# A minibinder against ribosome hibernation promoting factor

The starting design was a three-helix minibinder of 69 residues, set against ribosome hibernation promoting factor from Campylobacterales, or possibly one domain of that protein.

Target sequence: MNYSIVGRHIDLDRDIRSYIEKSIEGLTKYQLDLISIKVILSSDEKKKYKRVAVELIINIAHKNSIVIKQKEKELFNAIDSAFSKADSVLRKEHEKMKSHRKEGLEETTYKYITANDEEKEVEDEIIPQELELYKPMEVAEALERLKEGDKQFYVFYDHDEKMRVIYKISDNKYGLY

Starting binder sequence: MSRDEILLELFRALPKMSLEELEKMLKDAEKELEKNKGDPEEAAFLRSVIRPIKFAIDDKKKEEAKKAQ

The predicted pose of the binder on its target:
Amino acid sequence: MNYSIVGRHIDLDRDIRSYIEKSIEGLTKYQLDLISIKVILSSDEKKKYKRVAVELIINIAHKNSIVIKQKEKELFNAIDSAFSKADSVLRKEHEKMKSHRKEGLEETTYKYITANDEEKEVEDEIIPQELELYKPMEVAEALERLKEGDKQFYVFYDHDEKMRVIYKISDNKYGLY
Amino acid sequence: MSRDEILLELFRALPKMSLEELEKMLKDAEKELEKNKGDPEEAAFLRSVIRPIKFAIDDKKKEEAKKAQ
């Protein structure tokens, strides 16, 4: 299987490219005779809020191409959303191959897939849960909570009400974001 | 620092962790996702945290399988 990863107005360093490559590899598990996967990432640099678009073009032997597009505020969210949709589509294709059905399933039913995501997985209902009135927390306090628990990372809100993560690197080293 | 930068640094740190540590981190992340399902942006971020952890776990399992050969 061949693949390509193209960035348009987005710098794809080695780590980002590696992440996308692992995501592509995860799609091969469905045994669908994938010919190629093209991943095109683009940023709309003219807009202030800069959105990231990820387009996947998946070619399967003897089938029409599957095209998936996702657009999100953040690069990793766009990548993950696109590949989650691809995974869902390919899983359904794999299940159809195990079916006895023929004929009518092969015609044009595959050309429509442009996802804006309307996602199909599980539609979660929003259940507001504001009962945890946690104060904003200093980094030092978050570190102590990480050390007291049996956790490898701890999520907290700082005094700017931004979600931050502190995590264990080794016995005496911790990363903070 | 942006969330994308946070996720890149996490992705870089995961290969240094043991399988046992990664599996615990995955459980913790999934628990946090459940707490935050009511906030779409936080849930999306947490899903982006979970995914590379799963990649790292898969890599560690492949390494263990090779050592057993």

Binder helices 1 and 3 lay against two target helices, one bearing Asp15, Tyr19 and Lys22, the other Phe76, Asn77 and Asp80. Binder helix 2 and part of helix 1 also touched the target's C-terminal region, from Asp150 to Tyr177. All structures and outcomes here were computed, so statements about binding reflect predicted interface quality, untested by experiment.

Each round mutated the current lead, the best binder so far, and was judged against it.

## Helix 3 and the C-terminal contacts

Round 1 combined M1I, M25A and F55D, which in silico lowered affinity sharply. Binder Met1 had rested on target Tyr177, Met25 on target Gln152 and Phe153, and Phe55 on target Tyr19 and Lys22. The variant could not be placed reliably. A small, charged aspartate was probably a poor substitute for a ring lying against tyrosine.

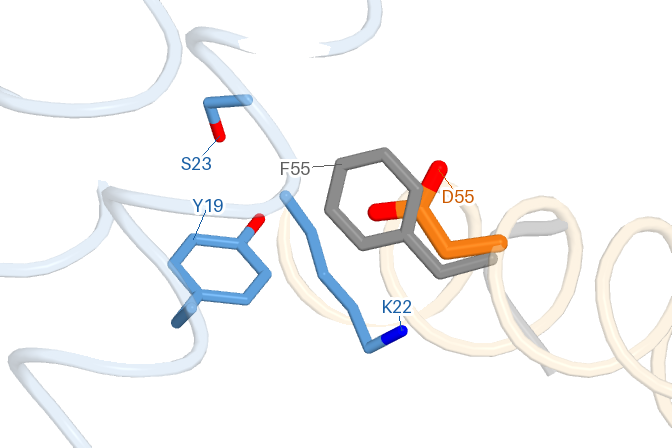
F55D laid onto the earlier pose near target Tyr19, Lys22 and Ser23, with the old side chain gray, the new one orange and target residues blue. The close-ups each come from a single predicted structure, whose polar contacts are dashed; the description keeps to bonds found in a majority of the models.

In round 2, our calculations indicated that L8D, K24G and R51E strongly disfavored complex formation. Binder Leu8 had packed against target Phe76, while Lys24 and Arg51 had formed salt bridges with target Asp150 and Asp80, respectively. No dependable pose emerged. Each mutation was suspect: one put charge against an aromatic ring, one removed an ion pair, and one set acid against acid.

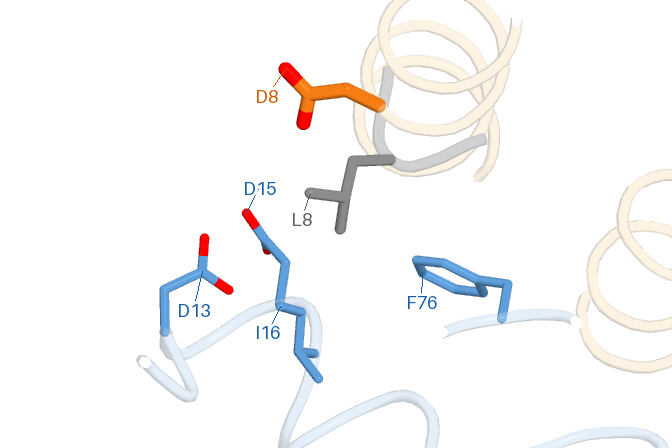
L8D laid onto the earlier pose near target Asp15, Ile16 and Phe76.

The round 3 variant, with I6K, E9K and S48L, was predicted to bind less tightly than the current lead. Binder Ile6 and Glu9 had both touched target Tyr177, Glu9 through a hydrogen bond, and Ser48 had hydrogen-bonded to target Asp80. Leucine could not supply that bond, though the uncertain pose left the cause open.

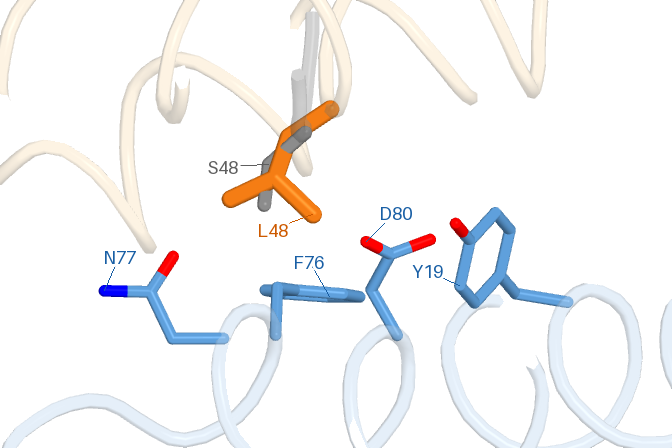
S48L beside target Tyr19, Phe76, Asn77 and Asp80.

Round 4 tried M1E with F55I: predicted binding deteriorated. Again the placement was uncertain. Isoleucine kept binder position 55 hydrophobic but lacked a flat face for target Tyr19, and the glutamate replaced a nonpolar contact with target Tyr177. Either may have mattered.

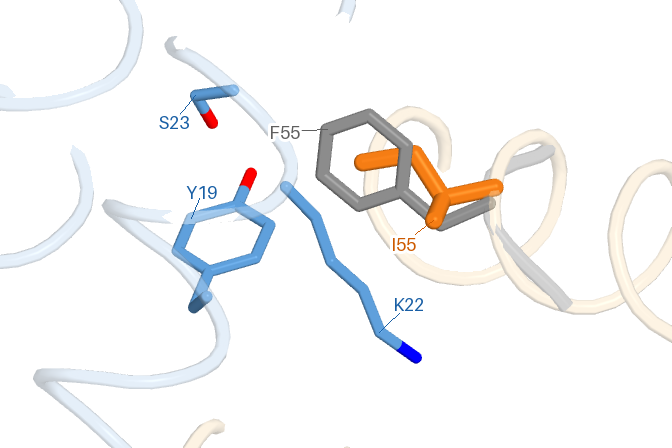
F55I beside target Tyr19, Lys22 and Ser23.

Engineered into the current lead in round 5, K35Y and R51L greatly loosened modelled binding and left no convincing pose. Binder Lys35 had no steady partner, whereas Arg51 had hydrogen-bonded to target Tyr19 and Ser23 besides pairing with Asp80. Losing that polar network was the likelier cause.

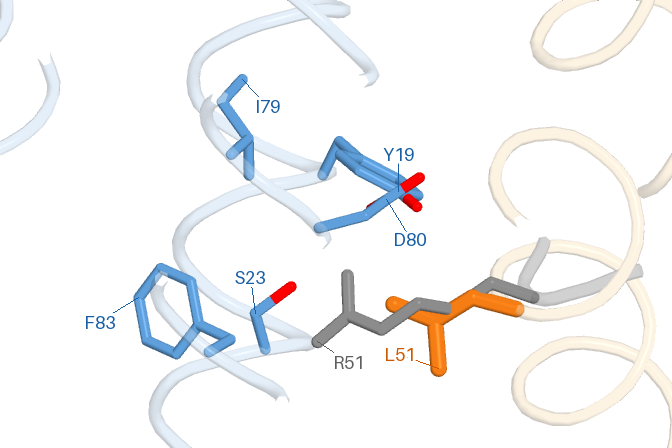
R51L laid onto the earlier pose near target Tyr19, Ser23, Asp80 and Phe83.

Round 6 brought together R3Y, I6K and F55I, which in silico reduced affinity steeply. Binder Arg3 had leaned on target Glu74, and the other two mutations again altered nonpolar contacts with target Tyr177 and Tyr19. Without a trustworthy pose, their effects could not be separated.

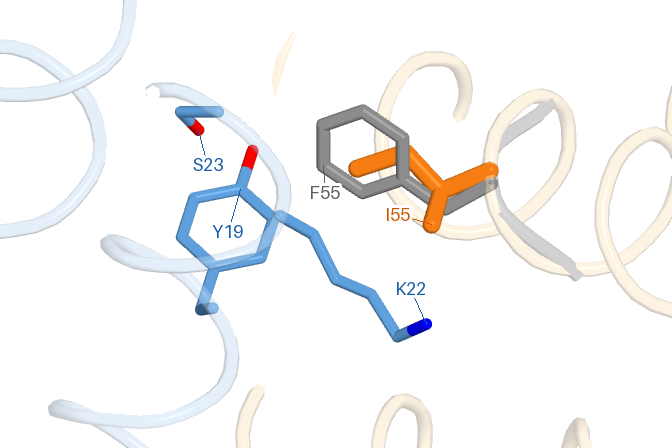
F55I laid onto the earlier pose near target Tyr19, Lys22 and Ser23.

## Helix 1 and its neighbors

In round 7, the calculations indicated that I6V and E21T were roughly neutral toward complex formation, and neither was kept. Binder Val6 lay on target Met163 instead of Tyr177, and Thr21 grazed target Lys168 and Ile169 where glutamate had met Gln152. Binder Met1 and Lys24 also lost packing contacts, suggesting that this outlying patch contributed little.

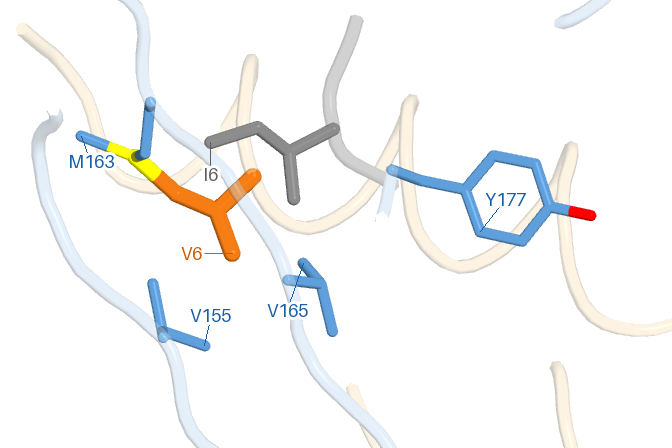
I6V among target Val155, Met163, Val165 and Tyr177.

The round 8 variant, carrying L7F, F11W and A44L, was predicted to bind much more tightly and became the current lead. Binder Leu7 had touched target Phe76; phenylalanine reached Tyr19 as well. Trp11 retained the old packing on target Asp15 and Tyr19, extended it to Lys22, and hydrogen-bonded to Ser18 and the Asp15 backbone. Leu44 packed on target Asn77, which alanine had only brushed.

The pose shifted, shedding several contacts with the target's C-terminal region and bringing binder Lys62 near the like-charged target Lys22. Larger rings plausibly filled the space around Tyr19 better, with the indole adding a hydrogen-bond donor, but no mutation was tested alone.

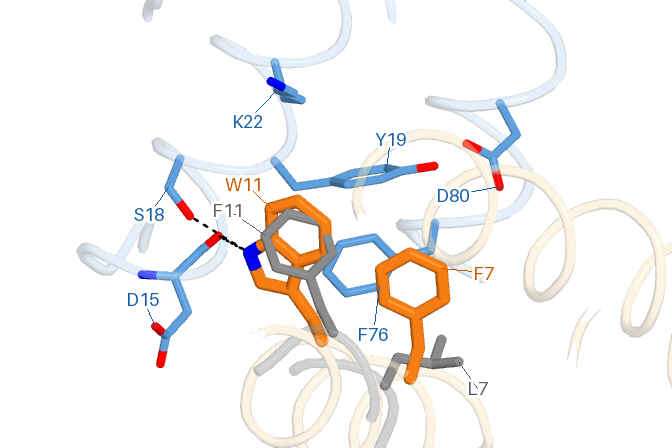
F11W and L7F against target Asp15, Ser18, Tyr19, Lys22 and Phe76.

Round 9 tried R3I with E21P: predicted binding held about steady, and the current lead stayed. Binder Ile3 packed on target Glu74, which arginine had by now only skimmed, while Pro21 gave up a faint contact with target Ile169. In the shifted pose, binder Phe45 met target Tyr177. These peripheral exchanges apparently balanced or mattered little.

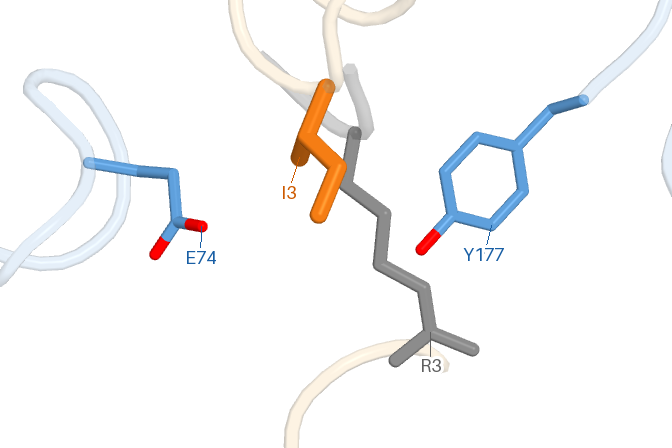
R3I near target Glu74 and Tyr177, with the old binder laid onto the new pose.

Introduced in round 10, I6T and P52D loosened modelled binding severely, and no reliable pose was found. Binder Ile6 had been resting on target Met163, and Pro52 on target Tyr19. Since position 6 had tolerated the similarly shaped valine, suspicion fell more on the aspartate, which replaced nonpolar packing with charge.

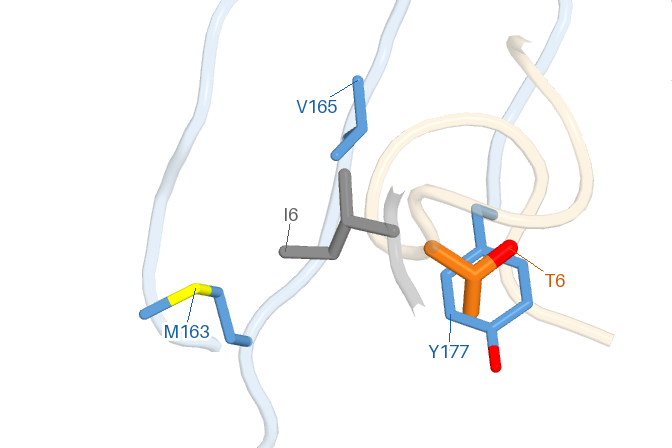
I6T laid onto the earlier pose near target Met163, Val165 and Tyr177.

Round 11 combined D4T, R12S and P52R, which in silico cut affinity sharply. Binder Asp4, although close to the acidic target Glu74, had hydrogen-bonded to the backbone of target Leu75 and Phe76; threonine merely packed on target Tyr49 and Phe76. Ser12 lost the arginine's salt bridge to target Asp15.

Binder Arg52 gained a hydrogen bond to target Tyr19 and a salt bridge to Asp80, and Ser48 also bonded to Asp80. As the pose moved, however, binder Phe7 left target Tyr19 and Trp11 lost its backbone bond. The new contacts seemingly could not repay the disruption of helix 1.

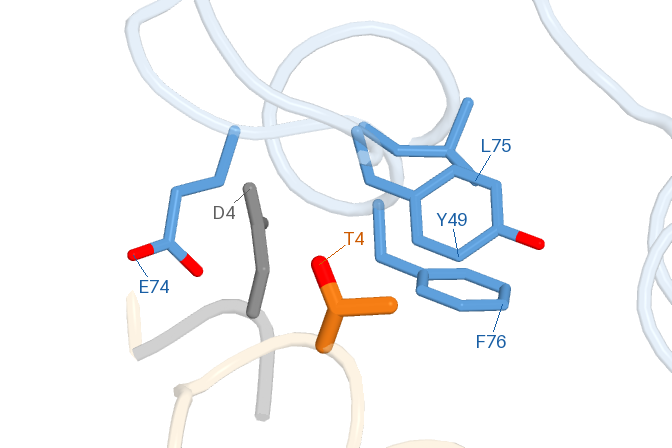
D4T beside target Tyr49, Glu74, Leu75 and Phe76.

## The rim and the helix 3 face

In round 12, our calculations indicated that L10I and E64I favored complex formation, and both were carried forward. Neither position touched the target steadily, before or after, so direct contacts did not explain the gain. A shift in pose, which paired binder Glu41 with target Lys73 and separated binder Lys62 from target Lys22, may have helped.

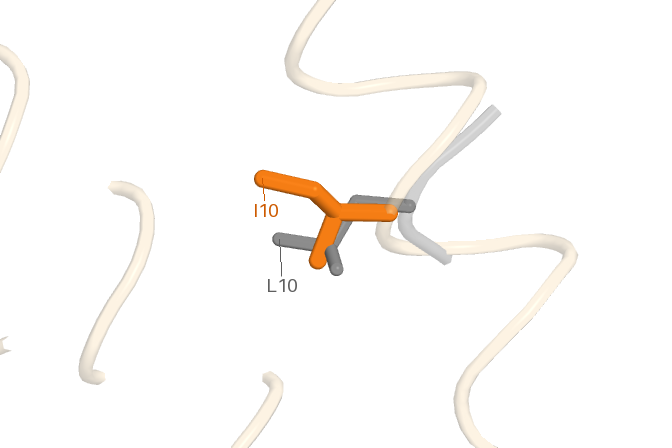
L10I with the old binder laid onto the new pose and no target residue close enough to draw.

The round 13 variant, with P40R and F45Y, was expected to bind more tightly and became the current lead. Binder Pro40 had lacked a steady partner, but arginine formed a salt bridge with Glu72 on a target strand. Tyr45, like the phenylalanine before it, only grazed target Asn77. The adjusted pose lost the Glu41 ion pair and the packing of binder Leu44 on Asn77. The new salt bridge was the most visible explanation, though it was never isolated.

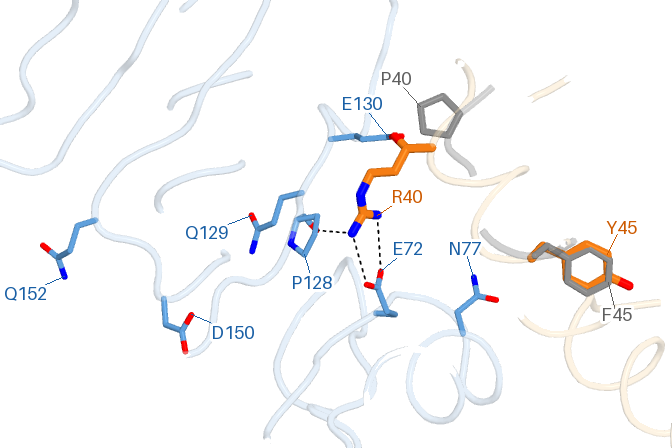
P40R and F45Y with nearby target residues, including Glu72 and Asn77.

Round 14 tried M25A, Y45F and S48G: predicted binding weakened. Binder position 25 remained without steady contact, and position 45 still only brushed target Asn77. Ser48, however, had hydrogen-bonded to Asn77 and packed on target Asp80, and glycine kept only faint contacts. Binder Leu8 also slipped off target Ile16. The missing hydroxyl, or glycine's tendency to destabilize helices, may have been responsible.

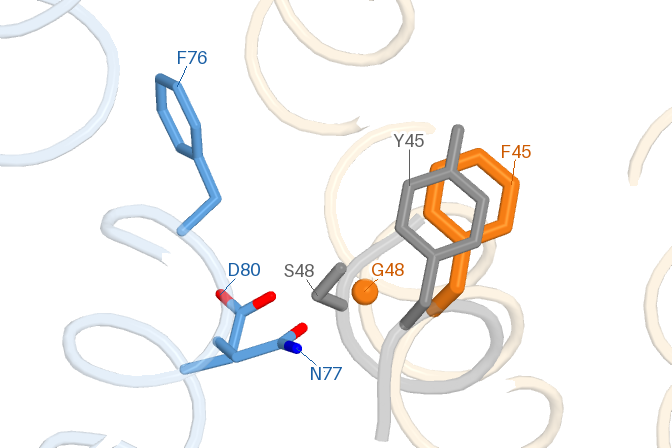
S48G and Y45F near target Phe76, Asn77 and Asp80.

Placed in the current lead in round 15, R47M and R51K greatly loosened modelled binding. Methionine lost the marginal contact of binder Arg47 with target Asp80. Arg51 had bonded to target Tyr19 and Ser23, paired with Asp80 and packed on Phe83, whereas lysine scarcely reached Tyr19 and Asp80 in the altered pose. Together with the glutamate and leucine variants, this suggested that the site needed arginine's reach and broad guanidinium group as well as its charge.

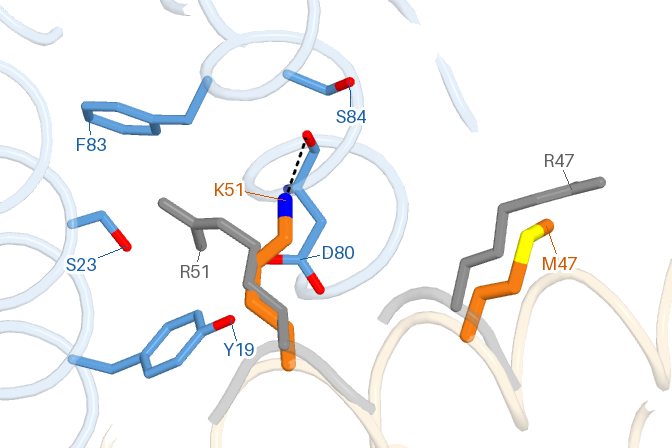
R51K and R47M near target Tyr19, Ser23, Asp80 and Phe83.

Round 16 combined R3F, E41L and D59N, which in silico lowered affinity drastically and left the pose undetermined. Binder Arg3 and Glu41 had made only glancing contacts, but Asp59 had formed a salt bridge with target Lys22. Neutralizing it was a plausible cause, as was adding hydrophobic groups beside charged target residues.

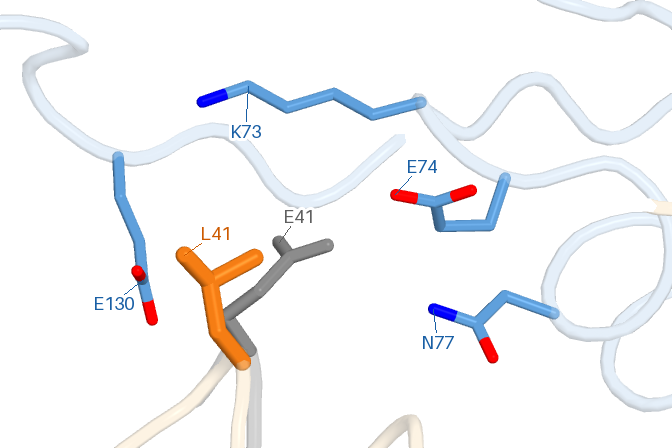
E41L laid onto the earlier pose near target Lys73, Glu74 and Asn77.

In round 17, the calculations indicated that M25A and F55I disfavored complex formation. Binder position 25 had no steady partner in either form. Phe55 had covered target Tyr19, Lys22 and Ser23, while isoleucine reached only Lys22, and in the shifted pose binder Arg51 still touched target Asp80 but lost the salt bridge. The ring may thus have helped position its neighbor, consistent with the decline of every variant lacking it.

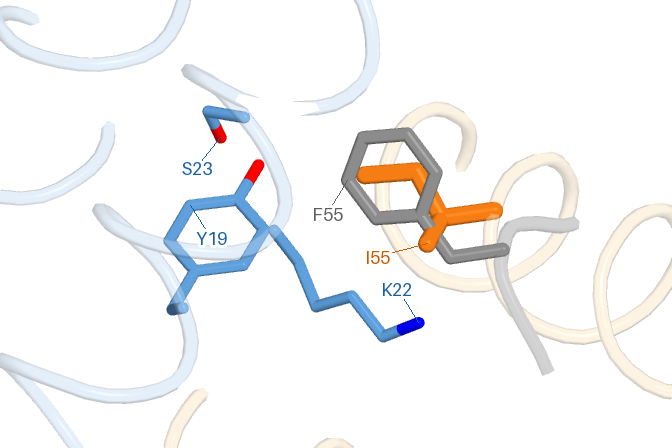
F55I beside target Tyr19, Lys22 and Ser23.

## What the target asked of a binder

The best design was that of round 13, carrying L7F, L10I, F11W, P40R, A44L, F45Y and E64I. It had a confidently modelled interface and was predicted to bind far better than the start.

Final binder sequence: MSRDEIFLEIWRALPKMSLEELEKMLKDAEKELEKNKGDREEALYLRSVIRPIKFAIDDKKKEIAKKAQ

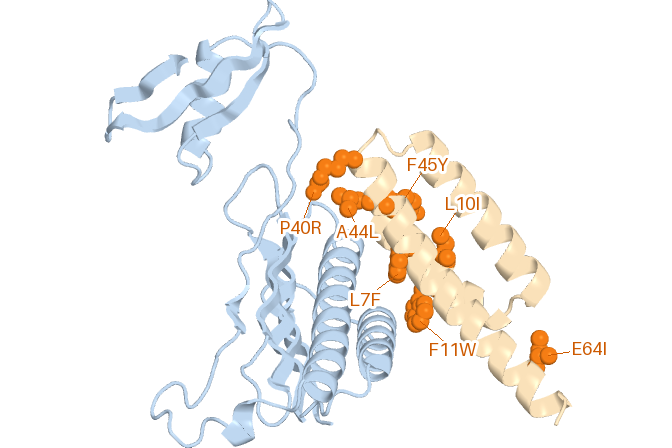
The final complex, with the target pale blue, the binder pale orange and side chains that differ from the start as orange spheres.

The predictions favored aromatic and nonpolar packing around target Tyr19 and Phe76: phenylalanine at binder positions 7 and 55, tryptophan at 11, leucine at 8 and proline at 52. Around this core they favored well-matched polar groups. Binder Arg51 linked target Tyr19, Ser23 and Asp80, Ser48 bonded to target Asn77, and Asp4 held the backbone of target Leu75 and Phe76. At the rim, binder Arg12, Arg40 and Asp59 paired with target Asp15, Glu72 and Lys22, respectively.

The predictions disfavored variants that put charge into the nonpolar core, removed the ring at binder position 55, replaced Arg51 even with lysine, or gave up the bonds of Asp4, Ser48 or Asp59. Because mutations always came in groups, these preferences remained inferences. Contacts with the target's C-terminal region appeared dispensable, and the computed interface rewarded a close fit to the two helices bearing Tyr19 and Asp80.